Antibody substitutions against a DUF4286 family protein

A phenylalanine sits on a strand of the target, a DUF4286 family protein from a Saprospiraceae bacterium, in a site that also includes a polar helix and loops rich in acidic side chains. The binder is an antibody Fv. All structures and binding changes here are computed predictions, with nothing measured in the lab.

Target sequence: MISYNVSVTIDSEIEQEWVEWMKTIHIPDVMATGCFTEYRFYKLMKPEDEEGLTFIMQYKALTMEDYHRYSTDHAPALQQETHKRYKDRFVAFRTIMVEV

Starting design: VH: QVQLQQSDAELVKPGASVKISCKASGYTSKLGRIHWAKQKPEQGLEWIGYINTSSGNTKYNEKFKGKATLTADKSSSTAYMQLNSLTSEDSAVYFCKRESSYHWGQGTTLTVSS VL: DIQMTQSPASLSVSVGETVTITCRASENIFDDLAWYQQKQGKSPQLLVYARELLDDGVPSRFSGSGSGTQYSLKINSLQSEDFGSYYCQHSSPLSITFGGGTRLEIK

Co-folded model of the target and the binder:
Amino acid sequence: MISYNVSVTIDSEIEQEWVEWMKTIHIPDVMATGCFTEYRFYKLMKPEDEEGLTFIMQYKALTMEDYHRYSTDHAPALQQETHKRYKDRFVAFRTIMVEV
Amino acid sequence: QVQLQQSDAELVKPGASVKISCKASGYTSKLGRIHWAKQKPEQGLEWIGYINTSSGNTKYNEKFKGKATLTADKSSSTAYMQLNSLTSEDSAVYFCKRESSYHWGQGTTLTVSS
Amino acid sequence: DIQMTQSPASLSVSVGETVTITCRASENIFDDLAWYQQKQGKSPQLLVYARELLDDGVPSRFSGSGSGTQYSLKINSLQSEDFGSYYCQHSSPLSITFGGGTRLEIK
């Protein structure tokens, strides 16, 4: 089992719109690729004095091959849609984990 | 869209201190984390550190600890970098960037001249 | 800490040629790589983010590629306005790392 994790830090002013878009558009589009079997969507609990809001998406893939297919065939278009919509309001960081 | 405005170029003497500013323009009231970078003439870019403009928490590249001090004024949406004990090695252009953006500011040129 | 090694350090080419600049990371950076163009006396300008995505207004003769630890910027059919310096950048929650830069000069 592979966990593809995307951490996104956004401007706080767009939180409500960002969360709605993630739930109704972006996450469904990622899941529709067939590369992942489930997801979890979290808001990072952070000190009340920290600016920006960080969210973590975890997408579970059965194999590394499924993740590579996503990364090669689907990720560029999906990332471009995020940049087009939220230009200058977000930065993303990615990690890959294997279930032990 | 939020644009960063950096303070004007500075000409200063060795041993002095200087404070460079980075301010958001437009309607955004929060900066988030602000990153700073240095570029000496005809050389590459070096990351200096960041400040969380809400909490005041900082992280520095080890090379710049003691040289640079990052601060912020939350009420004016302005981040600052102070450089102390200036030498000719500090002559450079200094850039700032919001963490939530890929775009760097226009830069502030610092010239340290005897 | 992640190290970024950019090559070549300089390149002398003619208008119309195709060039490739590379960045190698010391560990997998999962496509979190941007490319910047810098003209003399100007700030770095974003060309490419997330490995291959072009910023608005960037000509299609620029393209990014790569995966894992090795990434490239390609400029097809080089134009006179493309001369200058190029930098790769990796960002993490803890720091920003730049490649050493590539000066692209007219032959």
């Amino acid at each position: 089992m592979i966990s593809y994790n995307v951490s996104v830090t956004i401007d706080s002013e767009i939180e409500q719109e960002w969360v709605e878009w993630m739930k109704t558009i972006h996450i469904p589009d990622v899941m529709a690729t067939g590369c992942f079997t489930e997801y979890r969507f979290y808001k990072l609990m952070k000190p009340e004095d920290e600016e920006g809001l960080t969210f973590i998406m975890q997408y579970k893939a059965l194999t590394m091959e499924d993740y590579h297919r996503y990364s090669t065939d689907h990720a560029p278009a999906l990332q471009q849609e995020t940049h087009k919509r939220y230009k200058d309001r977000f930065v993303a960081f990615r990690t890959i984990m294997v279930e032990v | 869209q939020v644009q960063l405005q950096q303070s004007d170029a500075e000409l200063v003497k060795p041993g002095a201190s200087v404070k460079i500013s980075c301010k958001a323009s437009g309607y955004t009231s929060k900066l988030g984390r602000i990153h700073w970078a240095k570029q000496k003439p005809e050389q590459g870019l070096e990351w200096i550190g960041y400040i969380n403009t809400s909490s005041g928490n900082t992280k520095y590249n080890e090379k710049f600890k003691g040289k640079a001090t990052l601060t912020a004024d939350k009420s004016s949406s302005t981040a600052y970098m102070q450089l102390n004990s200036l030498t000719s090695e500090d002559s450079a252009v200094y850039f700032c960037k919001r963490e939530s953006s890929y775009h760097w500011g226009q830069g502030t040129t610092l010239t340290v001249s005897s | 800490d992640i190290q970024m090694t950019q090559s070549p350090a300089s390149l002398s080419v003619s208008v119309g040629e195709t060039v490739t600049i590379t960045c190698r990371a010391s560990e997998n950076i999962f496509d979190d790589l941007a490319w910047y163009q810098q003209k003399q006396g100007k700030s770095p300008q974003l060309l490419v983010y997330a490995r291959e995505l072009l910023d608005d207004g960037v000509p299609s003769r620029f393209s990014g590629s790569g995966s894992g630890t090795q990434y490239s910027l390609k400029i097809n059919s080089l134009q006179s306005e493309d001369f200058g310096s190029y930098y790769c950048q990796h960002s993490s929650p803890l720091s920003i790392t730049f490649g050493g830069g590539t000066r692209l000069e007219i032959k």

Binder residues carry H: for the heavy chain or L: for the light chain, and target residues have no prefix. Numbering is sequential along each chain. Every mutant is made from and compared with the baseline, the best design so far.

At the start, H:R33 forms a salt bridge with E50, while H:R98 and H:S100 in CDR-H3 hold D11. The light chain covers the phenylalanine, F93, along with R94 and the helix around H83.

What verdict describes the effect of S to H at position H:54 with A to T at position L:50? Neutral is the prediction, so the baseline stays. In CDR-H2, histidine rests on E50 where serine rested on E51. In CDR-L2, threonine brushes Q79, as alanine did, and also R94. Neither appears to add much.

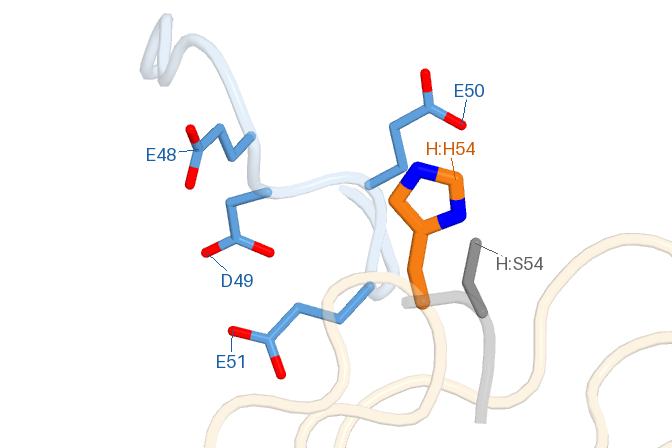
S to H at position H:54 near E50 and E51, with the old side chain gray, the new one orange and target residues blue. Only one of the repeated predictions is pictured each time, with dashes for its possible hydrogen bonds; the discussion ignores those that don't recur across predictions.

Could T to E at position H:28 with R to A at position H:98 cost the binder some grip? No, the predicted grip is about the same, and neither is kept. The glutamate lies near the like charge of E13, and alanine gives up the bonds to D11 and the D88 backbone. The binder shifts, however, bringing H:L31 against T9 and I10, which may compensate.

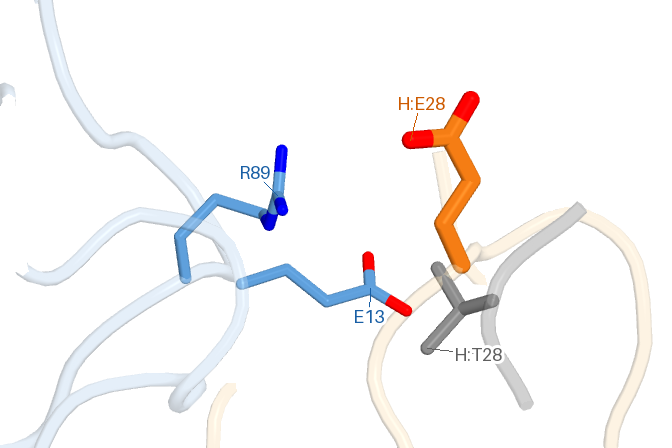
T to E at position H:28, with E13 and R89.

Does S to D at both H:54 and H:100 do anything to binding? Yes, it greatly weakens predicted binding, and the baseline stands. The mutant cannot be placed reliably, so only the old contacts offer clues. H:S54 lay against E51 and H:S100 hydrogen bonded to D11, so either aspartate could be repelled by an acidic neighbour.

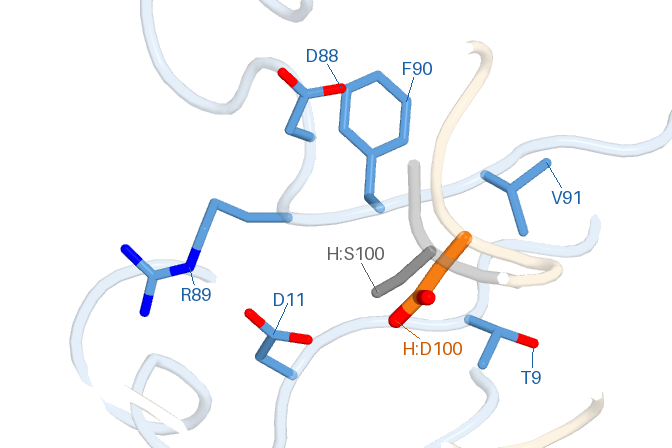
S to D at position H:100, with D11, D88, R89 and F90.

Do S to R at position H:55 and E to Y at position H:99 bring stronger binding than the baseline's? Yes, stronger binding is predicted, and this mutant becomes the baseline. Serine only grazed D49, whereas arginine lies against E50. Glutamate hardly reached T9 and V91, whereas tyrosine packs against them and hydrogen bonds to D11. A positive charge suits the acidic loop and a ring suits the strand surface, but the pose also shifts, and neither substitution can be credited alone.

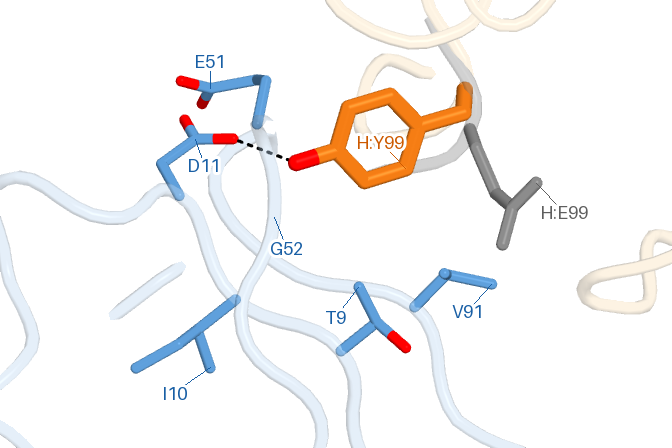
E to Y at position H:99, with T9, D11 and V91.

Do S to Y at position H:54 and R to S at position H:55 improve the fit? No, predicted binding is far worse, and both are dropped. Arginine's contact with E50 is removed, and tyrosine may crowd the loop from D49 to E51 that serine only skimmed. With no dependable pose, this remains conjecture.

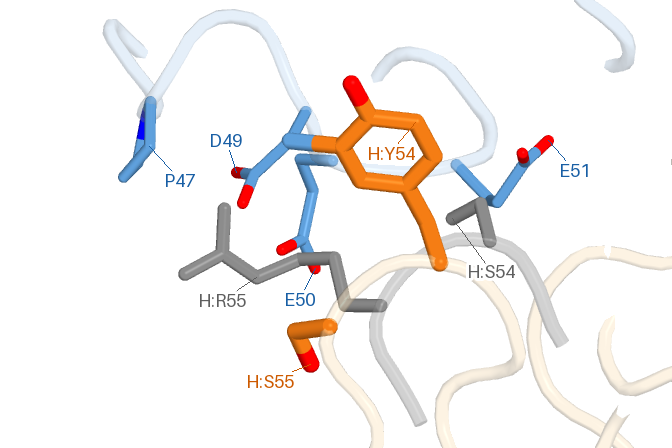
S to Y at position H:54 and R to S at position H:55, with P47, D49, E50 and E51.

What change comes from Y to Q at position H:99 with S to M at position H:100? None is predicted, and the baseline stays. Glutamine loses tyrosine's packing and its bond to D11. Methionine replaces serine's hydrogen bonds with packing across T9, I10, F90 and V91, so added nonpolar contact may offset the losses.

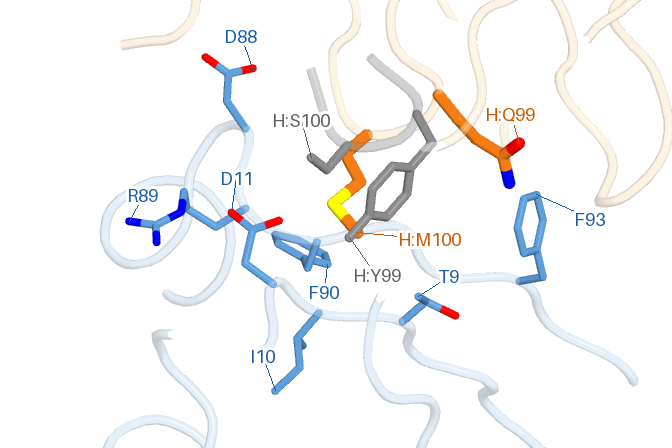
Y to Q at position H:99 and S to M at position H:100, with T9, I10, D11 and F90.

Could S to D at position H:100 with Y to F at position L:49 loosen the binder's hold? Yes, the predicted hold loosens sharply, and the mutant is discarded. No reliable pose emerges. Phenylalanine removes the hydroxyl from a framework ring that lay on H83 and K87. Aspartate beside D11 and D88 is the likelier cause, having featured in an earlier collapse, though it is not tested alone.

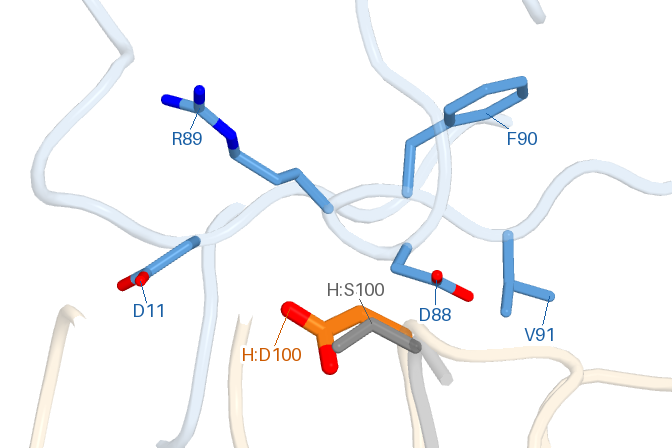
S to D at position H:100, with D11, D88 and F90.

Do G to I at position H:32 and F to Y at position L:30 affect binding at all? Yes, they are predicted to weaken it, so neither is kept. Isoleucine gains packing and a backbone hydrogen bond with E51, which glycine scarcely touched. In CDR-L1, tyrosine keeps phenylalanine's contact with I96 but loses R94. That loss, or the loss of glycine's flexibility, could be responsible.

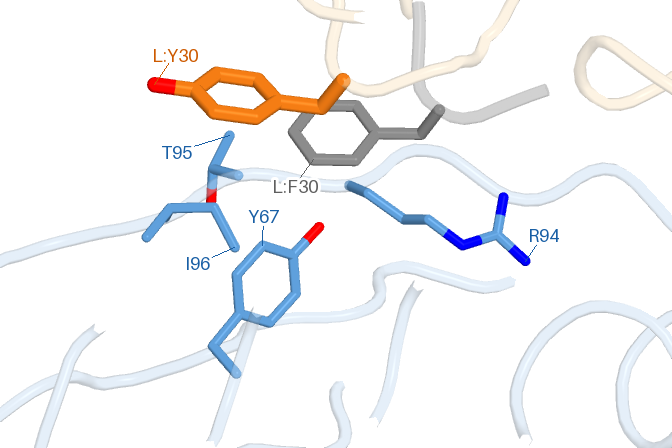
F to Y at position L:30, with Y67, R94 and I96.

Do Y to F at position H:102 and Y to W at position L:49 give tighter binding than the baseline's? No, modelled binding weakens, and the baseline holds. Both tyrosines rested against K87, and neither replacement does. Tryptophan gains a hydrogen bond to H83, but H:102 loses its backbone bond to D88 and H:S100 lets go of D11. The losses apparently outweigh the gains.

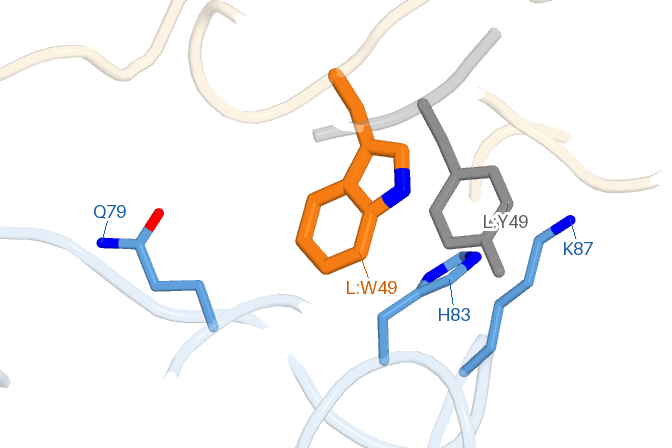
Y to W at position L:49, with Q79, H83 and K87.

Do S to N at position H:100 and L to A at position L:53 improve complementarity? No, predicted binding worsens, and both are set aside. Asparagine still bonds to D11 but loses D88 and R89, while alanine touches Q79 and Q80 instead of Q80 and H83. The binder shifts, taking H:R55 off E50 and L:Y49 off K87, so the cost may be widely spread.

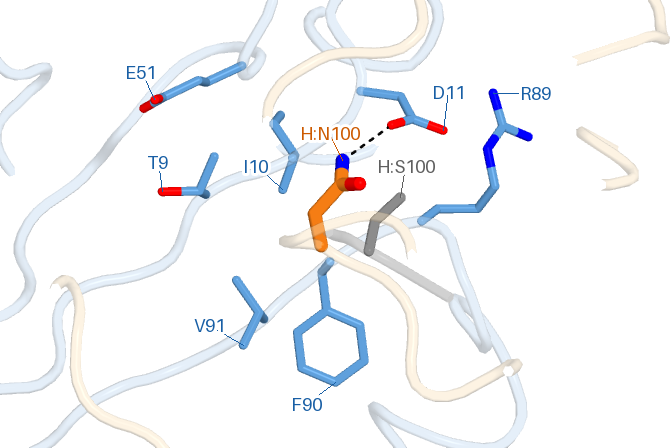
S to N at position H:100, with D11, F90 and V91.

Which word sums up F to Y at position L:30 on its own? Decline is the prediction, so phenylalanine stays. Tyrosine still lies on R94 and I96 and adds T95, so the contacts do not explain the result. Burying a hydroxyl here may be costly, which could also account for the earlier decline involving this substitution.

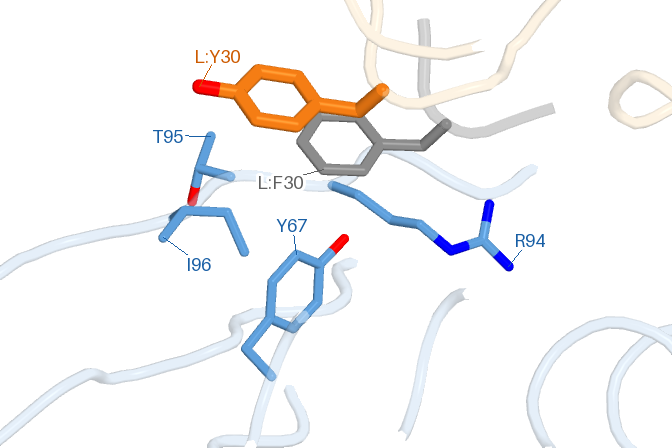
F to Y at position L:30, with R94, T95 and I96.

Could D to E at position L:32 cost the binder some of its grip? No, the predicted grip tightens greatly, and this mutant becomes the baseline. Aspartate paired with R94 in the starting design, but in the shifted pose it only grazed A92. Glutamate, longer by one methylene, forms a salt bridge with R94 and a hydrogen bond with H83, and the L:F30 backbone gains a bond to Q79. The charge is unchanged, so reach is the likely reason.

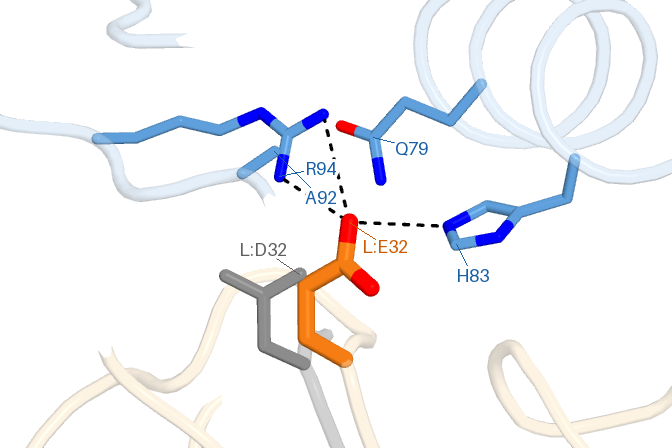
D to E at position L:32, with H83, A92 and R94.

Does E to Q at position L:32 make any difference? Yes, predicted binding is far weaker, so glutamate is retained. Glutamine hydrogen bonds to R94 and the A92 backbone, but the salt bridge and the bond to H83 are gone. Since the two side chains are similar in size, this position seems to need charge as well as length.

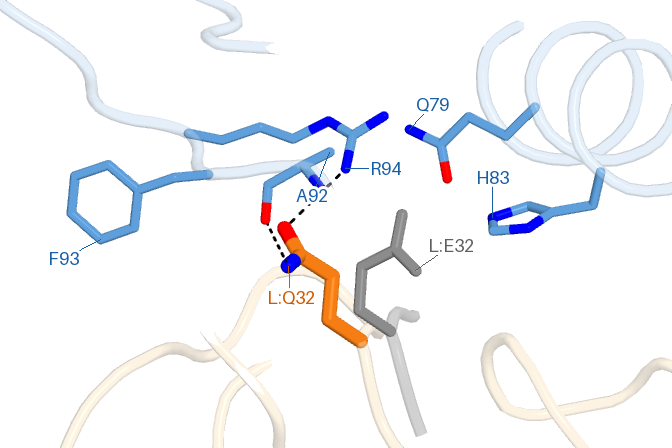
E to Q at position L:32, with H83, A92 and R94.

Does N to S at position H:52 strengthen binding beyond the baseline? No, predicted binding roughly matches it, and asparagine stays. The hydrogen bond moves from E50 to E51. H:R55 loses a salt bridge with E50 while H:K30 settles against that residue, suggesting that the acidic loop accepts alternative partners.

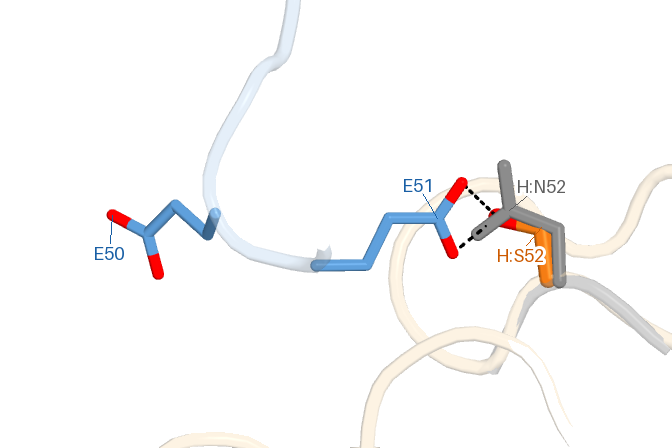
N to S at position H:52, with E50 and E51.

Do S to G at position H:54 and S to T at position L:92 make the surfaces fit better? Yes, predicted binding improves, and both enter the baseline. In CDR-L3, threonine rests on F93, where serine had no lasting contact. Glycine gives up a bond to the D49 backbone, while H:R33 gains a salt bridge with E50 and a bond to the E51 backbone. The added methyl group, the extra room in CDR-H2, or both may help.

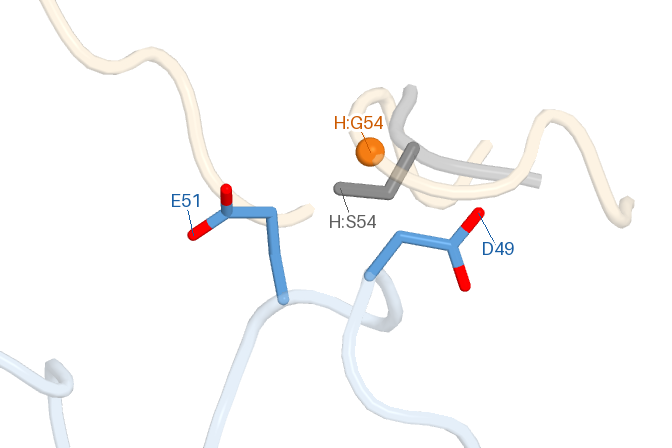
S to G at position H:54, with D49 and E51.

What verdict fits K to R at position H:30 with N to H at position H:52? Decline, by the prediction, and neither is carried forward. Arginine touches E51 without the salt bridge that lysine made. Histidine bonds to E50 instead of the E51 backbone, and H:R33 loses its bonds to both. The bulkier pair may disturb this polar network.

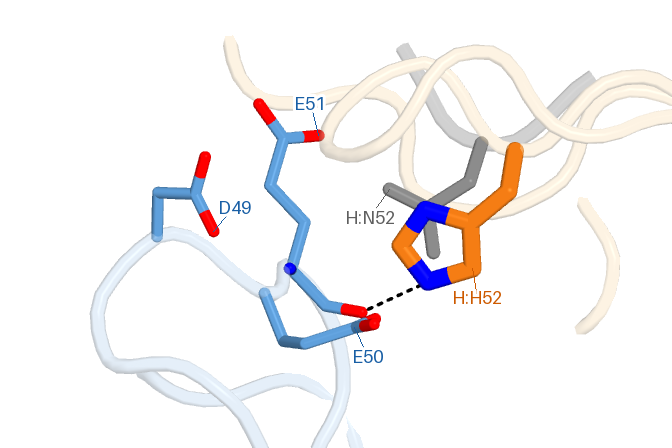
N to H at position H:52, with D49, E50 and E51.

Could R to S at position H:55 with S to T at position H:100 weaken the hold? No, the predicted hold stays much as before, and the baseline is unchanged. Serine trades arginine's packing along P47, D49 and E50 for a hydrogen bond to E50, and H:K30 and H:R33 lose their salt bridges. Threonine keeps the contacts of H:S100 and adds T9, perhaps compensating. This tolerance hints that tyrosine at H:54 drove the earlier collapse involving serine at H:55, although the baselines differ.

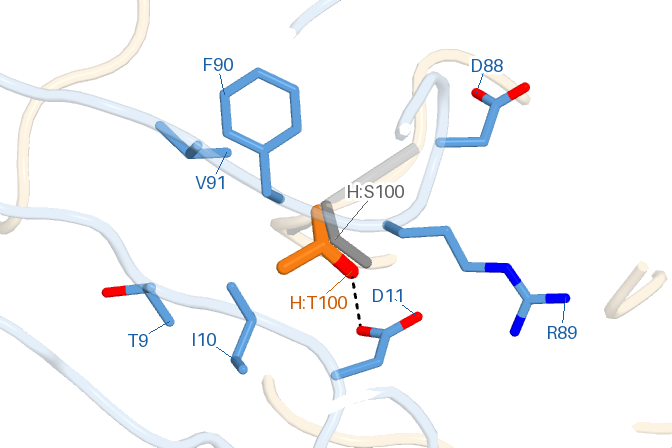
S to T at position H:100, with T9, D11, R89 and F90.

Do R to L at position H:33 and P to L at position L:93 do anything to binding? Not really, they are predicted to be neutral, and neither is kept. H:L33 loses the bonds to E50 and E51 but also removes a positive charge near K46, and these effects may cancel. L:L93 keeps proline's contacts with T9 and V91 while leaving F93.

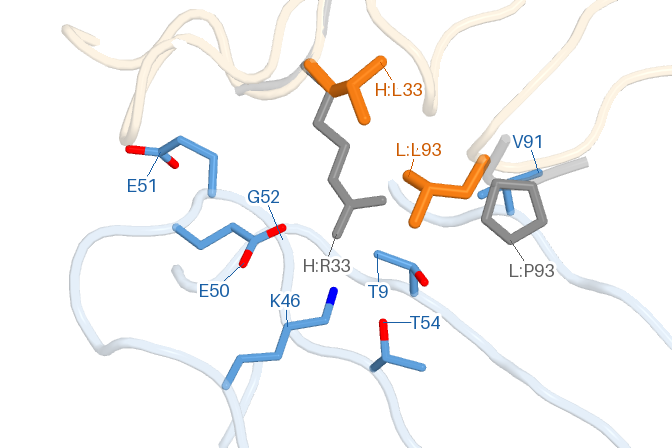
R to L at position H:33 and P to L at position L:93, with T9, K46, E50 and V91.

The best design overall carries H:G54, H:R55, H:Y99, L:E32 and L:T92, and is predicted, with a confidently modelled interface, to bind far better than the starting design.

Final design: VH: QVQLQQSDAELVKPGASVKISCKASGYTSKLGRIHWAKQKPEQGLEWIGYINTGRGNTKYNEKFKGKATLTADKSSSTAYMQLNSLTSEDSAVYFCKRYSSYHWGQGTTLTVSS VL: DIQMTQSPASLSVSVGETVTITCRASENIFDELAWYQQKQGKSPQLLVYARELLDDGVPSRFSGSGSGTQYSLKINSLQSEDFGSYYCQHSTPLSITFGGGTRLEIK

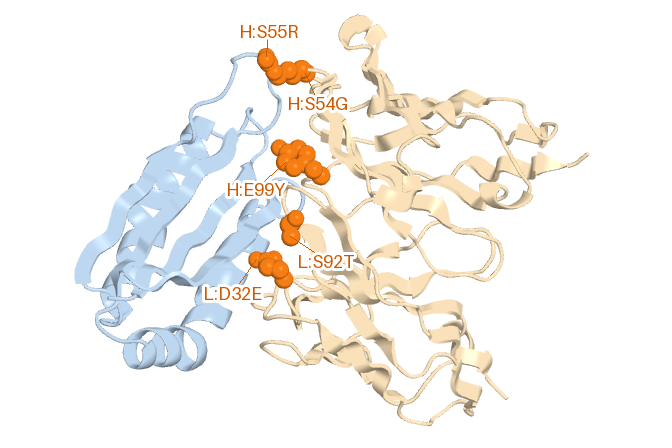
The final complex, with the target pale blue, the binder pale orange and side chains that differ from the start as orange spheres.

The predictions most clearly favor glutamate at L:32, which has the reach and charge to engage R94 and H83. Beside it, they prefer phenylalanine to tyrosine at L:30, against R94 and I96. These preferences rest on single substitutions.

Paired substitutions give less certain support to tyrosine at H:99 over T9 and V91, threonine at L:92 against F93, and glycine at H:54 with arginine at H:55 along the acidic loop. They also favor keeping the tyrosines at H:102 and L:49 against K87, and leucine at L:53 on the helix. Serine suits H:100 beside D11, with threonine and methionine tolerated in the pairs tried. The salt bridges from H:R33 and H:R98 appear dispensable in the settings tested.

The predictions argue most strongly against shortening or neutralizing L:E32, placing aspartate at H:100, or placing aspartate or tyrosine at H:54.